Minibinder variants against a bacterial molybdopterin synthase catalytic subunit

The target is the catalytic subunit of bacterial molybdopterin synthase.

Target sequence: MKISVQTEDFSLEQESAALRGSRTDIGAMVSFTGLVRDMPPGSLTSMTLEHFPGMAEKQLTNIAKEAERRWPLQDLTVIHRYGTLQPGEQIVLVLTASPHRQAAFEAAAFLMDWLKTDAPFWKKEATTDGESWVDAKAEDDAARDRWKS

Starting binder: SEEDKKISVAVEFMKENSDRILNVSSEEEKRELRRDFEKLLKEKLSGEERKRFKRWARRLITNPEAQKGKIRRHAAMVLLILMPGQ

Modelled complex:
């Protein structure tokens, strides 16, 4: 598995190629890319992502190991950025690989639901009207909670 | 909002002192962290703002209903270390 918390941008193409390598036994690969959304268009000046250094990597590693325990995954990659990002920039990449497409899809959803609700990353949005912290919504908590049953 | 300002102060300290917070083990280390946090509060907040910060932090630490959402849960975790229980 690859877990990275970084300021640098990433490439889905490069990360996908690195995960596949020369292996021929991967049946399915699922990717999710989170982006800075400018809604309504023109309102967002920037998004600053703060995190708890050390804790973020530890907790991401722990949840990735849980995903590997729950599903027959062959490999996975999670990259999460921090720092100040502009509208349209990439925030997060989740890649899962499995012999079976359902496992790859479910593991990716599981990881993203955790990232939205529990990961120690916090979004501060800047608009022309000022700055505010953005937090998880109730439906995000409900989506995460379904994995607990 | 006023709560956003309080959150920003907590996040600033946590970002700058993450290794110390993660690895704190002795009462002496805790006292040093708490002194440095009080110094930041004095630098960033007026006397009245500091009183409101401390009331907010106590409520956040002691009341699970105040911990809605992950940013408040994480802030409570850090403030439990930084705010003495005396």
């Amino acid at each position: 598995m690859k877990i990275s918390v970084q300021t640098e941008d990433f490439s889905l193409e490069q990360e996908s190629a690195a995960l596949r390598g020369s292996r021929t036994d991967i049946g399915a690969m699922v990717s999710f890319t989170g982006l800075v959304r400018d809604m309504p268009p023109g309102s967002l000046t920037s998004m600053t992502l703060e995190h708890f250094p050390g804790m973020a990597e530890k907790q991401l590693t722990n949840i990735a190991k849980e995903a590997e325990r729950r599903w027959p995954l062959q490999d996975l990659t999670v990259i999460h950025r921090y720092g100040t990002l502009q509208p349209g920039e990439q925030i997060v990449l989740v890649l899962t690989a499995s012999p079976h497409r359902q496992a790859a899809f479910e593991a990716a959803a599981f990881l993203m639901d955790w990232l939205k609700t529990d990961a120690p990353f916090w979004k501060k949005e800047a608009t022309t009207d000022g700055e505010s912290w953005v937090d998880a919504k109730a439906e995000d908590d409900a989506a995460r909670d379904r994995w607990k049953s | 909002s006023e709560e956003d300002k309080k959150i920003s102060v907590a996040v600033e300290f946590m970002k700058e002192n993450s290794d110390r917070i993660l690895n704190v083990s002795s009462e002496e280390e805790k006292r040093e962290l708490r002194r440095d946090f009080e110094k930041l509060l004095k630098e960033k907040l007026s006397g009245e703002e500091r009183k409101r910060f401390k009331r907010w932090a106590r409520r956040l630490i002691t009341n699970p209903e105040a911990q809605k959402g992950k940013i408040r849960r994480h802030a409570a975790m850090v403030l439990l270390i930084l705010m003495p229980g005396q």

All structures and binding effects described here come from computation, not from experiment.

The first variant is p.Lys15Gln/p.Asp19Glu/p.Leu22Ile/p.Gly69Tyr. In the binder's first helix, Lys15 forms a salt bridge with target Glu50, Asp19 has no lasting contact, and Leu22 rests on target Phe52, Gly54 and Met55. Loop residue Gly69 grazes target Asp135. Predicted binding is improved, and this becomes the template, the design on which further mutations are made. Gln15 hydrogen-bonds to target Glu50 and the His51 backbone and lies against Pro53, Ile22 keeps leucine's partners, and Tyr69 covers target Asp135. The added contacts may help, but no mutation can be credited individually.

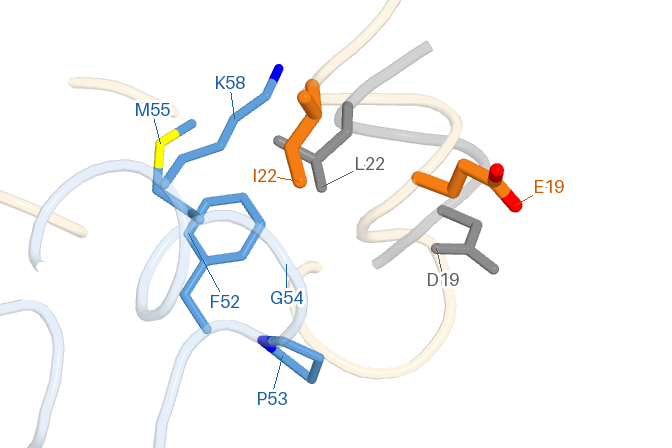
Binder mutations p.Leu22Ile and p.Asp19Glu near target Phe52, Gly54 and Met55, with old side chains gray, new ones orange and target residues blue. The close-ups each come from a single predicted structure, whose polar contacts are dashed; a bond that most other predictions lack is treated as absent in the text.

In p.Val11Ile/p.Ile22Gln, the valine being replaced touches target Trp122 and Trp133, and the isoleucine sits on the patch around target Phe52. Predicted binding is greatly reduced. Ile11 retains both tryptophans, while Gln22 leaves target Gly54 and hydrogen-bonds to the Pro53 and Met55 backbone. A polar amide may suit this greasy patch poorly, though crowding at position 11 is also possible.

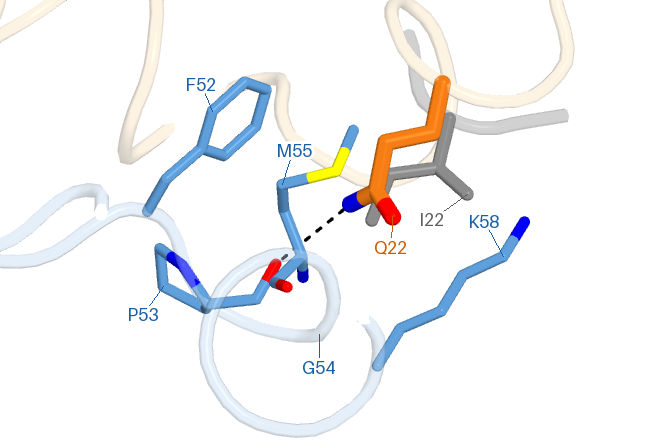
p.Ile22Gln beside target Phe52, Pro53, Gly54 and Met55.

The mutation p.Ala75Leu enlarges a residue in the binder's fifth helix that has no persistent target contact. It improves predicted binding and joins the template. Leu75 stays clear of the target too, but nearby binder residues Lys68, Tyr69 and Lys70 gain contacts with target Ala138, Lys137 and Asp135, respectively. The effect seems indirect, perhaps through better packing within the binder.

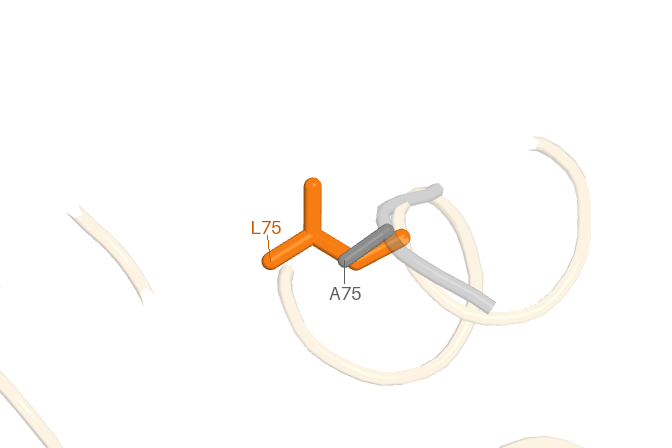
p.Ala75Leu, with no target residue near enough to be drawn.

Next comes p.Ser18Ile/p.Lys70Pro. Binder Ser18 lies against target Phe52 and Pro53, while Lys70 hydrogen-bonds to the target backbone at Leu115, Lys116, Ala119, Phe121, Asp135 and Ala136. Predicted binding is sharply reduced, and no reliable complex emerges. Proline has neither lysine's amine nor a backbone NH to donate, and isoleucine may be too bulky for position 18.

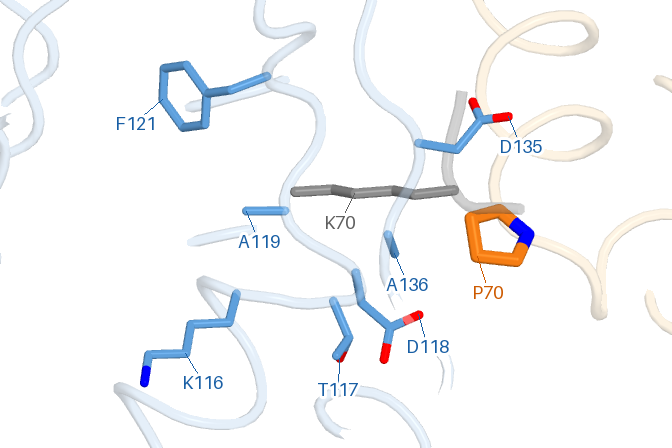
p.Lys70Pro among target Lys116, Ala119, Phe121, Asp135 and Ala136.

Variant p.Asp4Asn/p.Lys68Ile/p.Arg72Pro/p.His74Arg alters both contacting regions of the binder. Asp4 touches target Ser132 and Trp133, Lys68 meets target Ala138, Arg72 pairs with target Asp135, and His74 contacts target Asp118, Pro120 and Trp122. The result is much reduced predicted binding, with the binder's placement uncertain. Proline would remove the salt bridge and could distort the helix, while arginine may not fit the histidine's niche.

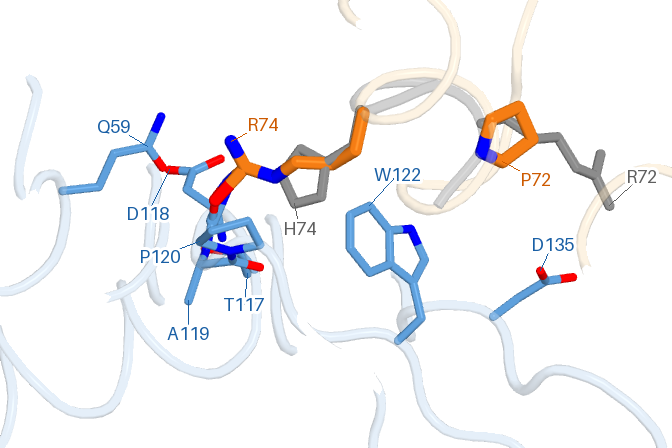
p.His74Arg and p.Arg72Pro near target Asp118, Pro120, Trp122 and Asp135.

With p.Ile71Leu/p.Val78Ile, the changes fall in the binder's fifth helix, where Ile71 contacts target Trp122, Trp133 and Asp135, and Val78 touches target Phe52. Predicted binding is improved, so both mutations are carried forward. The new side chains keep the same partners, and binder Asp4 adds a hydrogen bond to the target Trp133 backbone. A closer fit against the aromatic rings is plausible.

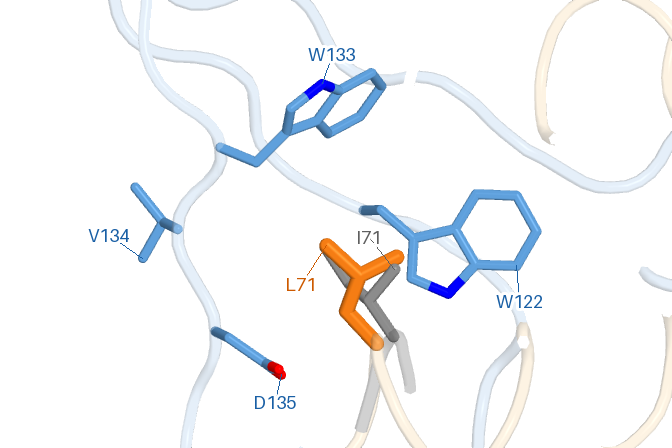
p.Ile71Leu against target Trp122, Trp133 and Asp135.

Of the binder residues changed in p.Lys6Met/p.Ala10Val/p.Met14Leu/p.Leu80Ala, only Met14 steadily reaches the target, at Phe52 and Trp122. This set gives improved predicted binding and becomes the template. Leu14 touches the same rings, the other new residues remain off the interface, and binder Ile78 loses target Phe52. The contacts do not explain the gain.

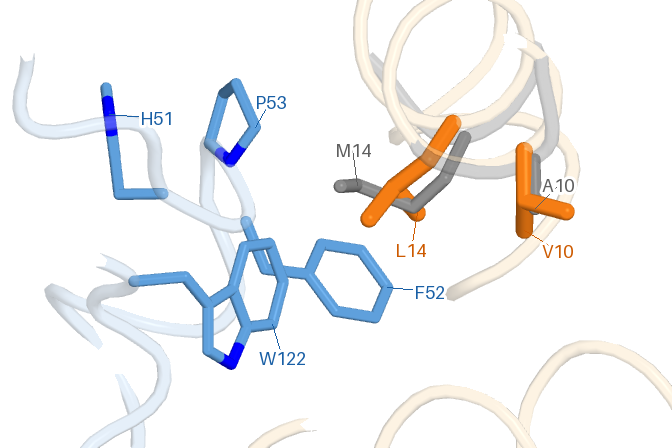
p.Met14Leu and p.Ala10Val near target Phe52 and Trp122.

On its own, p.Lys70Val replaces the binder lysine that now hydrogen-bonds to the backbone of target Lys116, Ala119 and Phe121. Predicted binding is heavily reduced. Val70 retains only contact with target Thr117 and a backbone hydrogen bond to Ala136, and neighboring binder residues loosen around target Asp135. Lysine's amine probably satisfies carbonyls at the end of a target helix, which a short hydrocarbon cannot do.

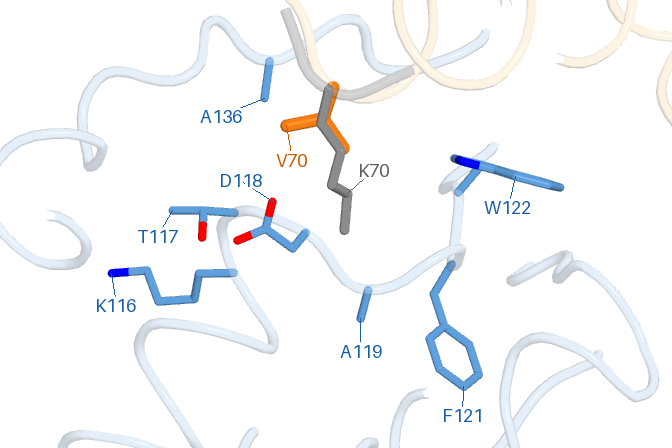
p.Lys70Val beside target Lys116, Thr117, Ala119 and Phe121.

The substitution p.Leu14Val shortens the binder side chain that lies against target Phe52 and Trp122. It leaves predicted binding essentially unchanged, and the template keeps leucine. Val14 reaches only Phe52, but binder Val11 picks up Trp122 and binder Ile78 returns to Phe52. These neighbors may compensate for the smaller residue.

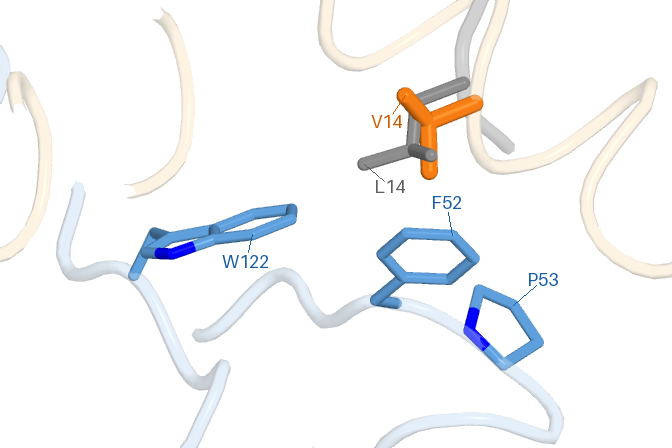
p.Leu14Val near target Phe52, Pro53 and Trp122.

In p.Ser8Phe/p.Gln15Asn, the outgoing serine hydrogen-bonds to target Trp133, and the glutamine spans target Glu50, His51 and Pro53. Predicted binding is reduced. Phe8 leans on target Lys124 and Trp133 without the hydrogen bond, Asn15 reaches only Glu50, and binder Asp4 loses its hydrogen bonds to Trp133. The added packing apparently cannot make up for the lost polar contacts.

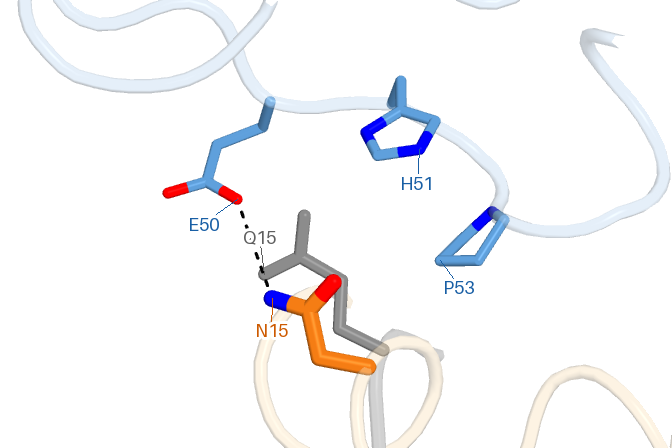
p.Gln15Asn facing target Glu50, His51 and Pro53.

Variant p.Gln15Arg/p.Ser18Leu/p.Tyr69Phe/p.Leu71Tyr changes binder Gln15 and Ser18, which together cover target Glu50 to Pro53. It also changes Tyr69, on target Asp135 and Lys137, and Leu71, on the target tryptophans. Here predicted binding is strongly reduced, and the model finds no dependable docking. Larger side chains at 15, 18 and 71 could crowd the interface, but their effects cannot be separated.

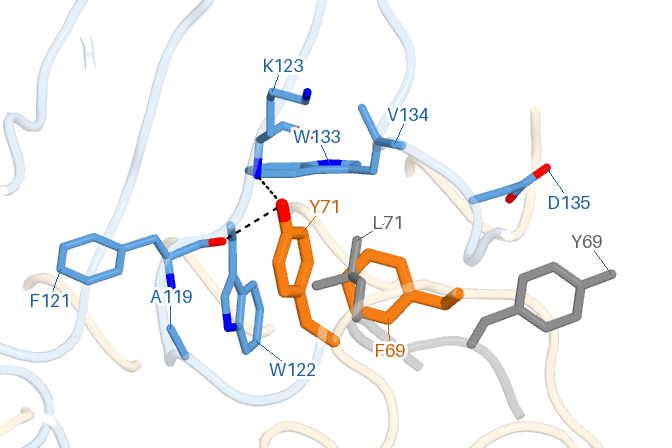
p.Leu71Tyr and p.Tyr69Phe near target Trp122, Trp133 and Asp135.

The single mutation p.Leu14Phe puts a ring where binder Leu14 meets target Phe52 and Trp122. Predicted binding is reduced by a wide margin. Phe14 touches only Phe52, binder Gln15 loses target His51 and Pro53, and binder Ser18 loses Phe52. Since valine gives up Trp122 without penalty, the likelier cause is bulk pushing the binder's neighboring residues away.

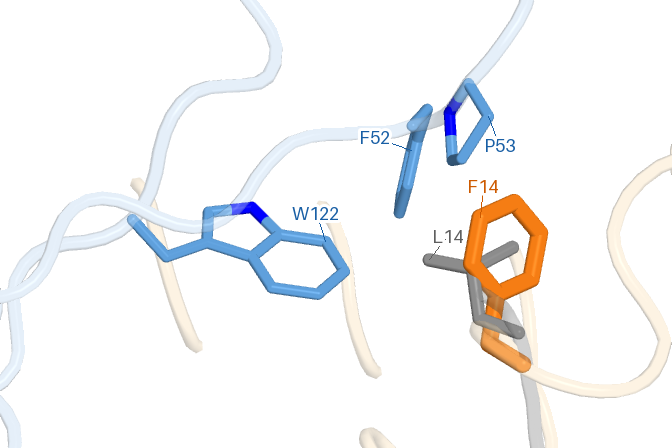
p.Leu14Phe near target Phe52, Pro53 and Trp122.

For p.Ile7Phe/p.Gln15Met/p.Leu71Tyr/p.Arg73Lys, the starting point has binder Ile7 and Leu71 on target Trp133 and Gln15 hydrogen-bonded to target Glu50 and His51. Binder Arg73 bonds to the target Thr117 backbone and forms a salt bridge with Asp118. Predicted binding ends up far reduced. Phe7 adds target Trp122, Met15 merely rests on Glu50, Tyr71 trades Trp133 and Asp135 for Pro120, and Lys73 has no lasting partner. The larger rings may displace the binder as its polar anchors are lost.

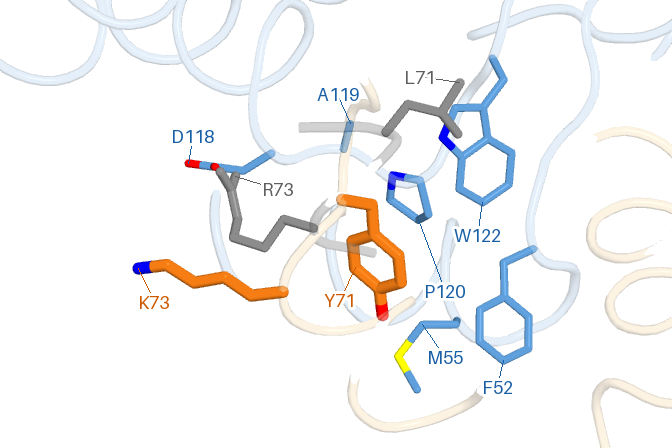
p.Leu71Tyr and p.Arg73Lys near target Asp118, Pro120 and Trp122, with the old binder overlaid on the new pose.

In p.Asp4Glu/p.Ser18Asp/p.Tyr69Lys/p.Arg73Met, the original binder residues contact target Ser132 and Trp133, Phe52 and Pro53, Asp135 and Lys137, and Thr117 and Asp118, respectively. The variant has severely reduced predicted binding and no trustworthy pose. Methionine cannot keep the salt bridge, and aspartate at 18 would put a charge against nonpolar rings, either of which could contribute.

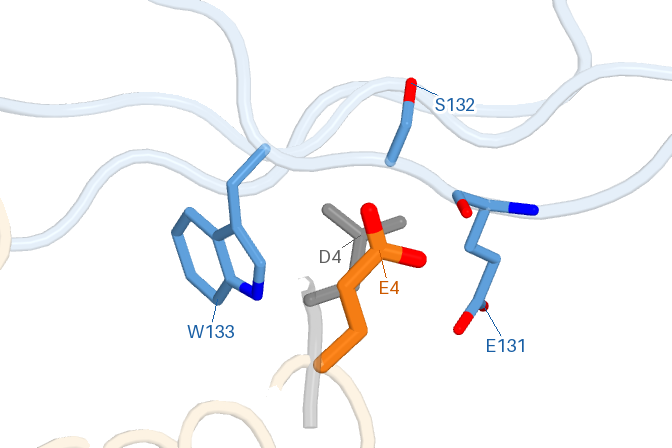
p.Asp4Glu beside target Glu131, Ser132 and Trp133.

The mutation p.Lys68Ala trims a lysine in the binder's fourth helix that now only brushes target Ala136 to Ala138 and Asp141. Predicted binding is about unchanged, and the template stays as it is. Ala68 touches target Lys137 and makes a backbone hydrogen bond with Ala138. The long, charged side chain appears dispensable here.

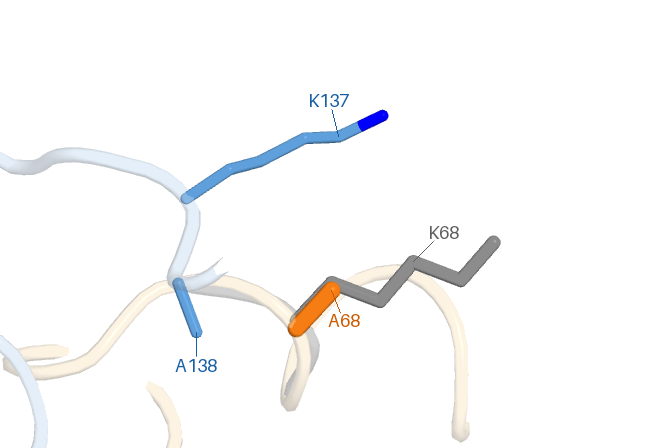
p.Lys68Ala next to target Lys137 and Ala138.

Variant p.Asp4Glu/p.Val11Ala/p.Arg72Glu/p.Arg73Ser replaces binder Asp4 and Val11, both on target Trp133, and the arginines paired with target Asp135 and Asp118. Predicted binding is greatly reduced, with no well-defined complex. Neither salt bridge can survive, and Glu72 would face a like charge, so electrostatics is a reasonable suspect.

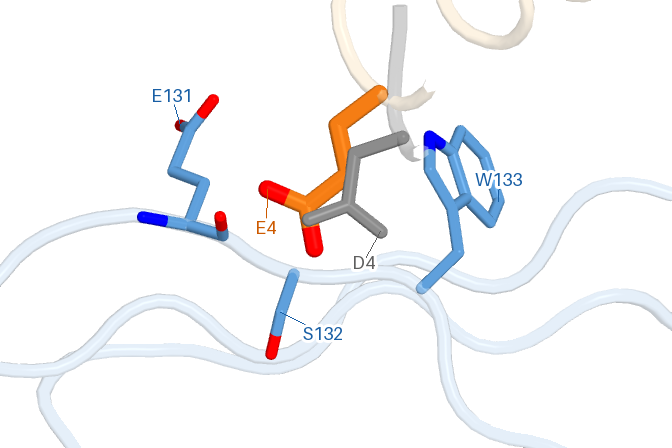
p.Asp4Glu near target Ser132 and Trp133.

The combination p.Leu14Met/p.Ser18Gly/p.Tyr69Gly/p.Leu71Ile restores the starting residues at binder positions 14, 69 and 71, which contact target Phe52, the tryptophans and Asp135. It also removes the serine that touches target Phe52 and Pro53. Predicted binding is much reduced. Met14 and Ile71 keep their partners, but both glycines scarcely reach the target, and binder Arg73 loses its salt bridge to Asp118. Lost packing and added flexibility may both matter.

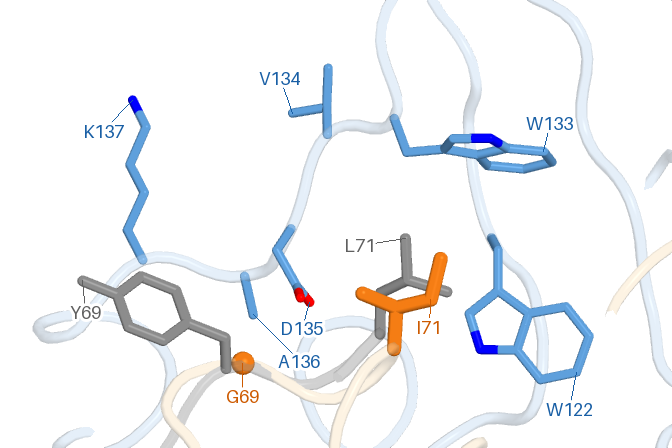
p.Leu71Ile and p.Tyr69Gly near target Trp122, Trp133, Asp135 and Lys137.

In p.Leu14Ile/p.Leu71Phe, both binder leucines touch target Trp122, with Leu14 also on Phe52 and Leu71 on Trp133 and Asp135. Predicted binding is reduced. All these partners are retained and binder Ile78 regains Phe52, so the contacts offer no explanation. A ring at 71 may fit less well, as the tyrosine variants also suggest, though it is never tested alone.

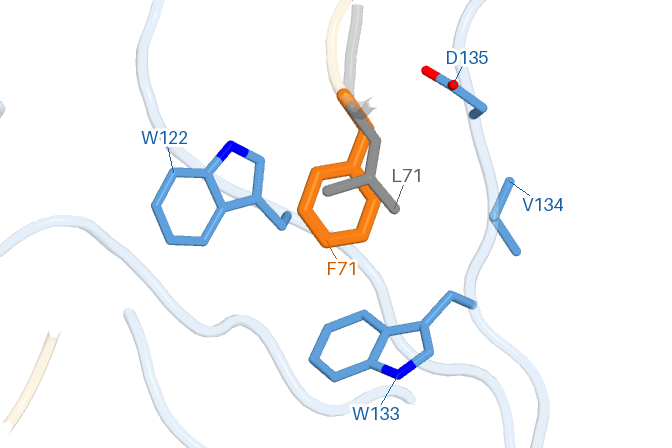
p.Leu71Phe against target Trp122, Trp133 and Asp135.

The best design is the template completed by p.Lys6Met/p.Ala10Val/p.Met14Leu/p.Leu80Ala. Its interface is modelled with confidence, and its predicted binding is greatly improved over the start.

Final binder: SEEDKMISVVVEFLQENSERIINVSSEEEKRELRRDFEKLLKEKLSGEERKRFKRWARRLITNPEAQKYKLRRHLAMILAILMPGQ

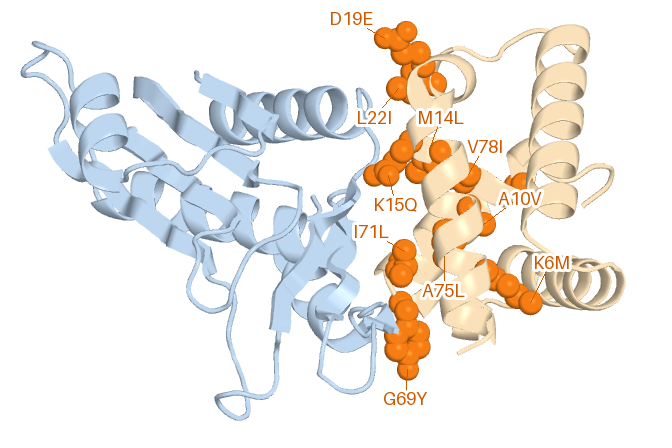
The final complex, with the target pale blue, the binder pale orange and side chains that differ from the start as orange spheres.

The predictions favor medium-sized aliphatic side chains over target Phe52, Trp122 and Trp133, supplied by binder Ile7, Val11, Leu14, Ile21, Ile22 and Leu71. Position 14 tolerates valine but not phenylalanine. Leucine at 75 helps without touching the target.

Among polar residues, the clearest preference is for binder Lys70, whose amine reaches the target backbone around Lys116 to Phe121. The predictions also favor binder Arg72 and Arg73 opposite target Asp135 and Asp118, His74 by Trp122, Gln15 along Glu50 and His51, Asp4 and Ser8 at Trp133, a small Ser18 by Pro53, and Tyr69 over Asp135. These preferences rest on combined mutations and are less certain, as are the apparent things to avoid: rings at binder position 71, a polar residue at 22, and proline at 70 or 72.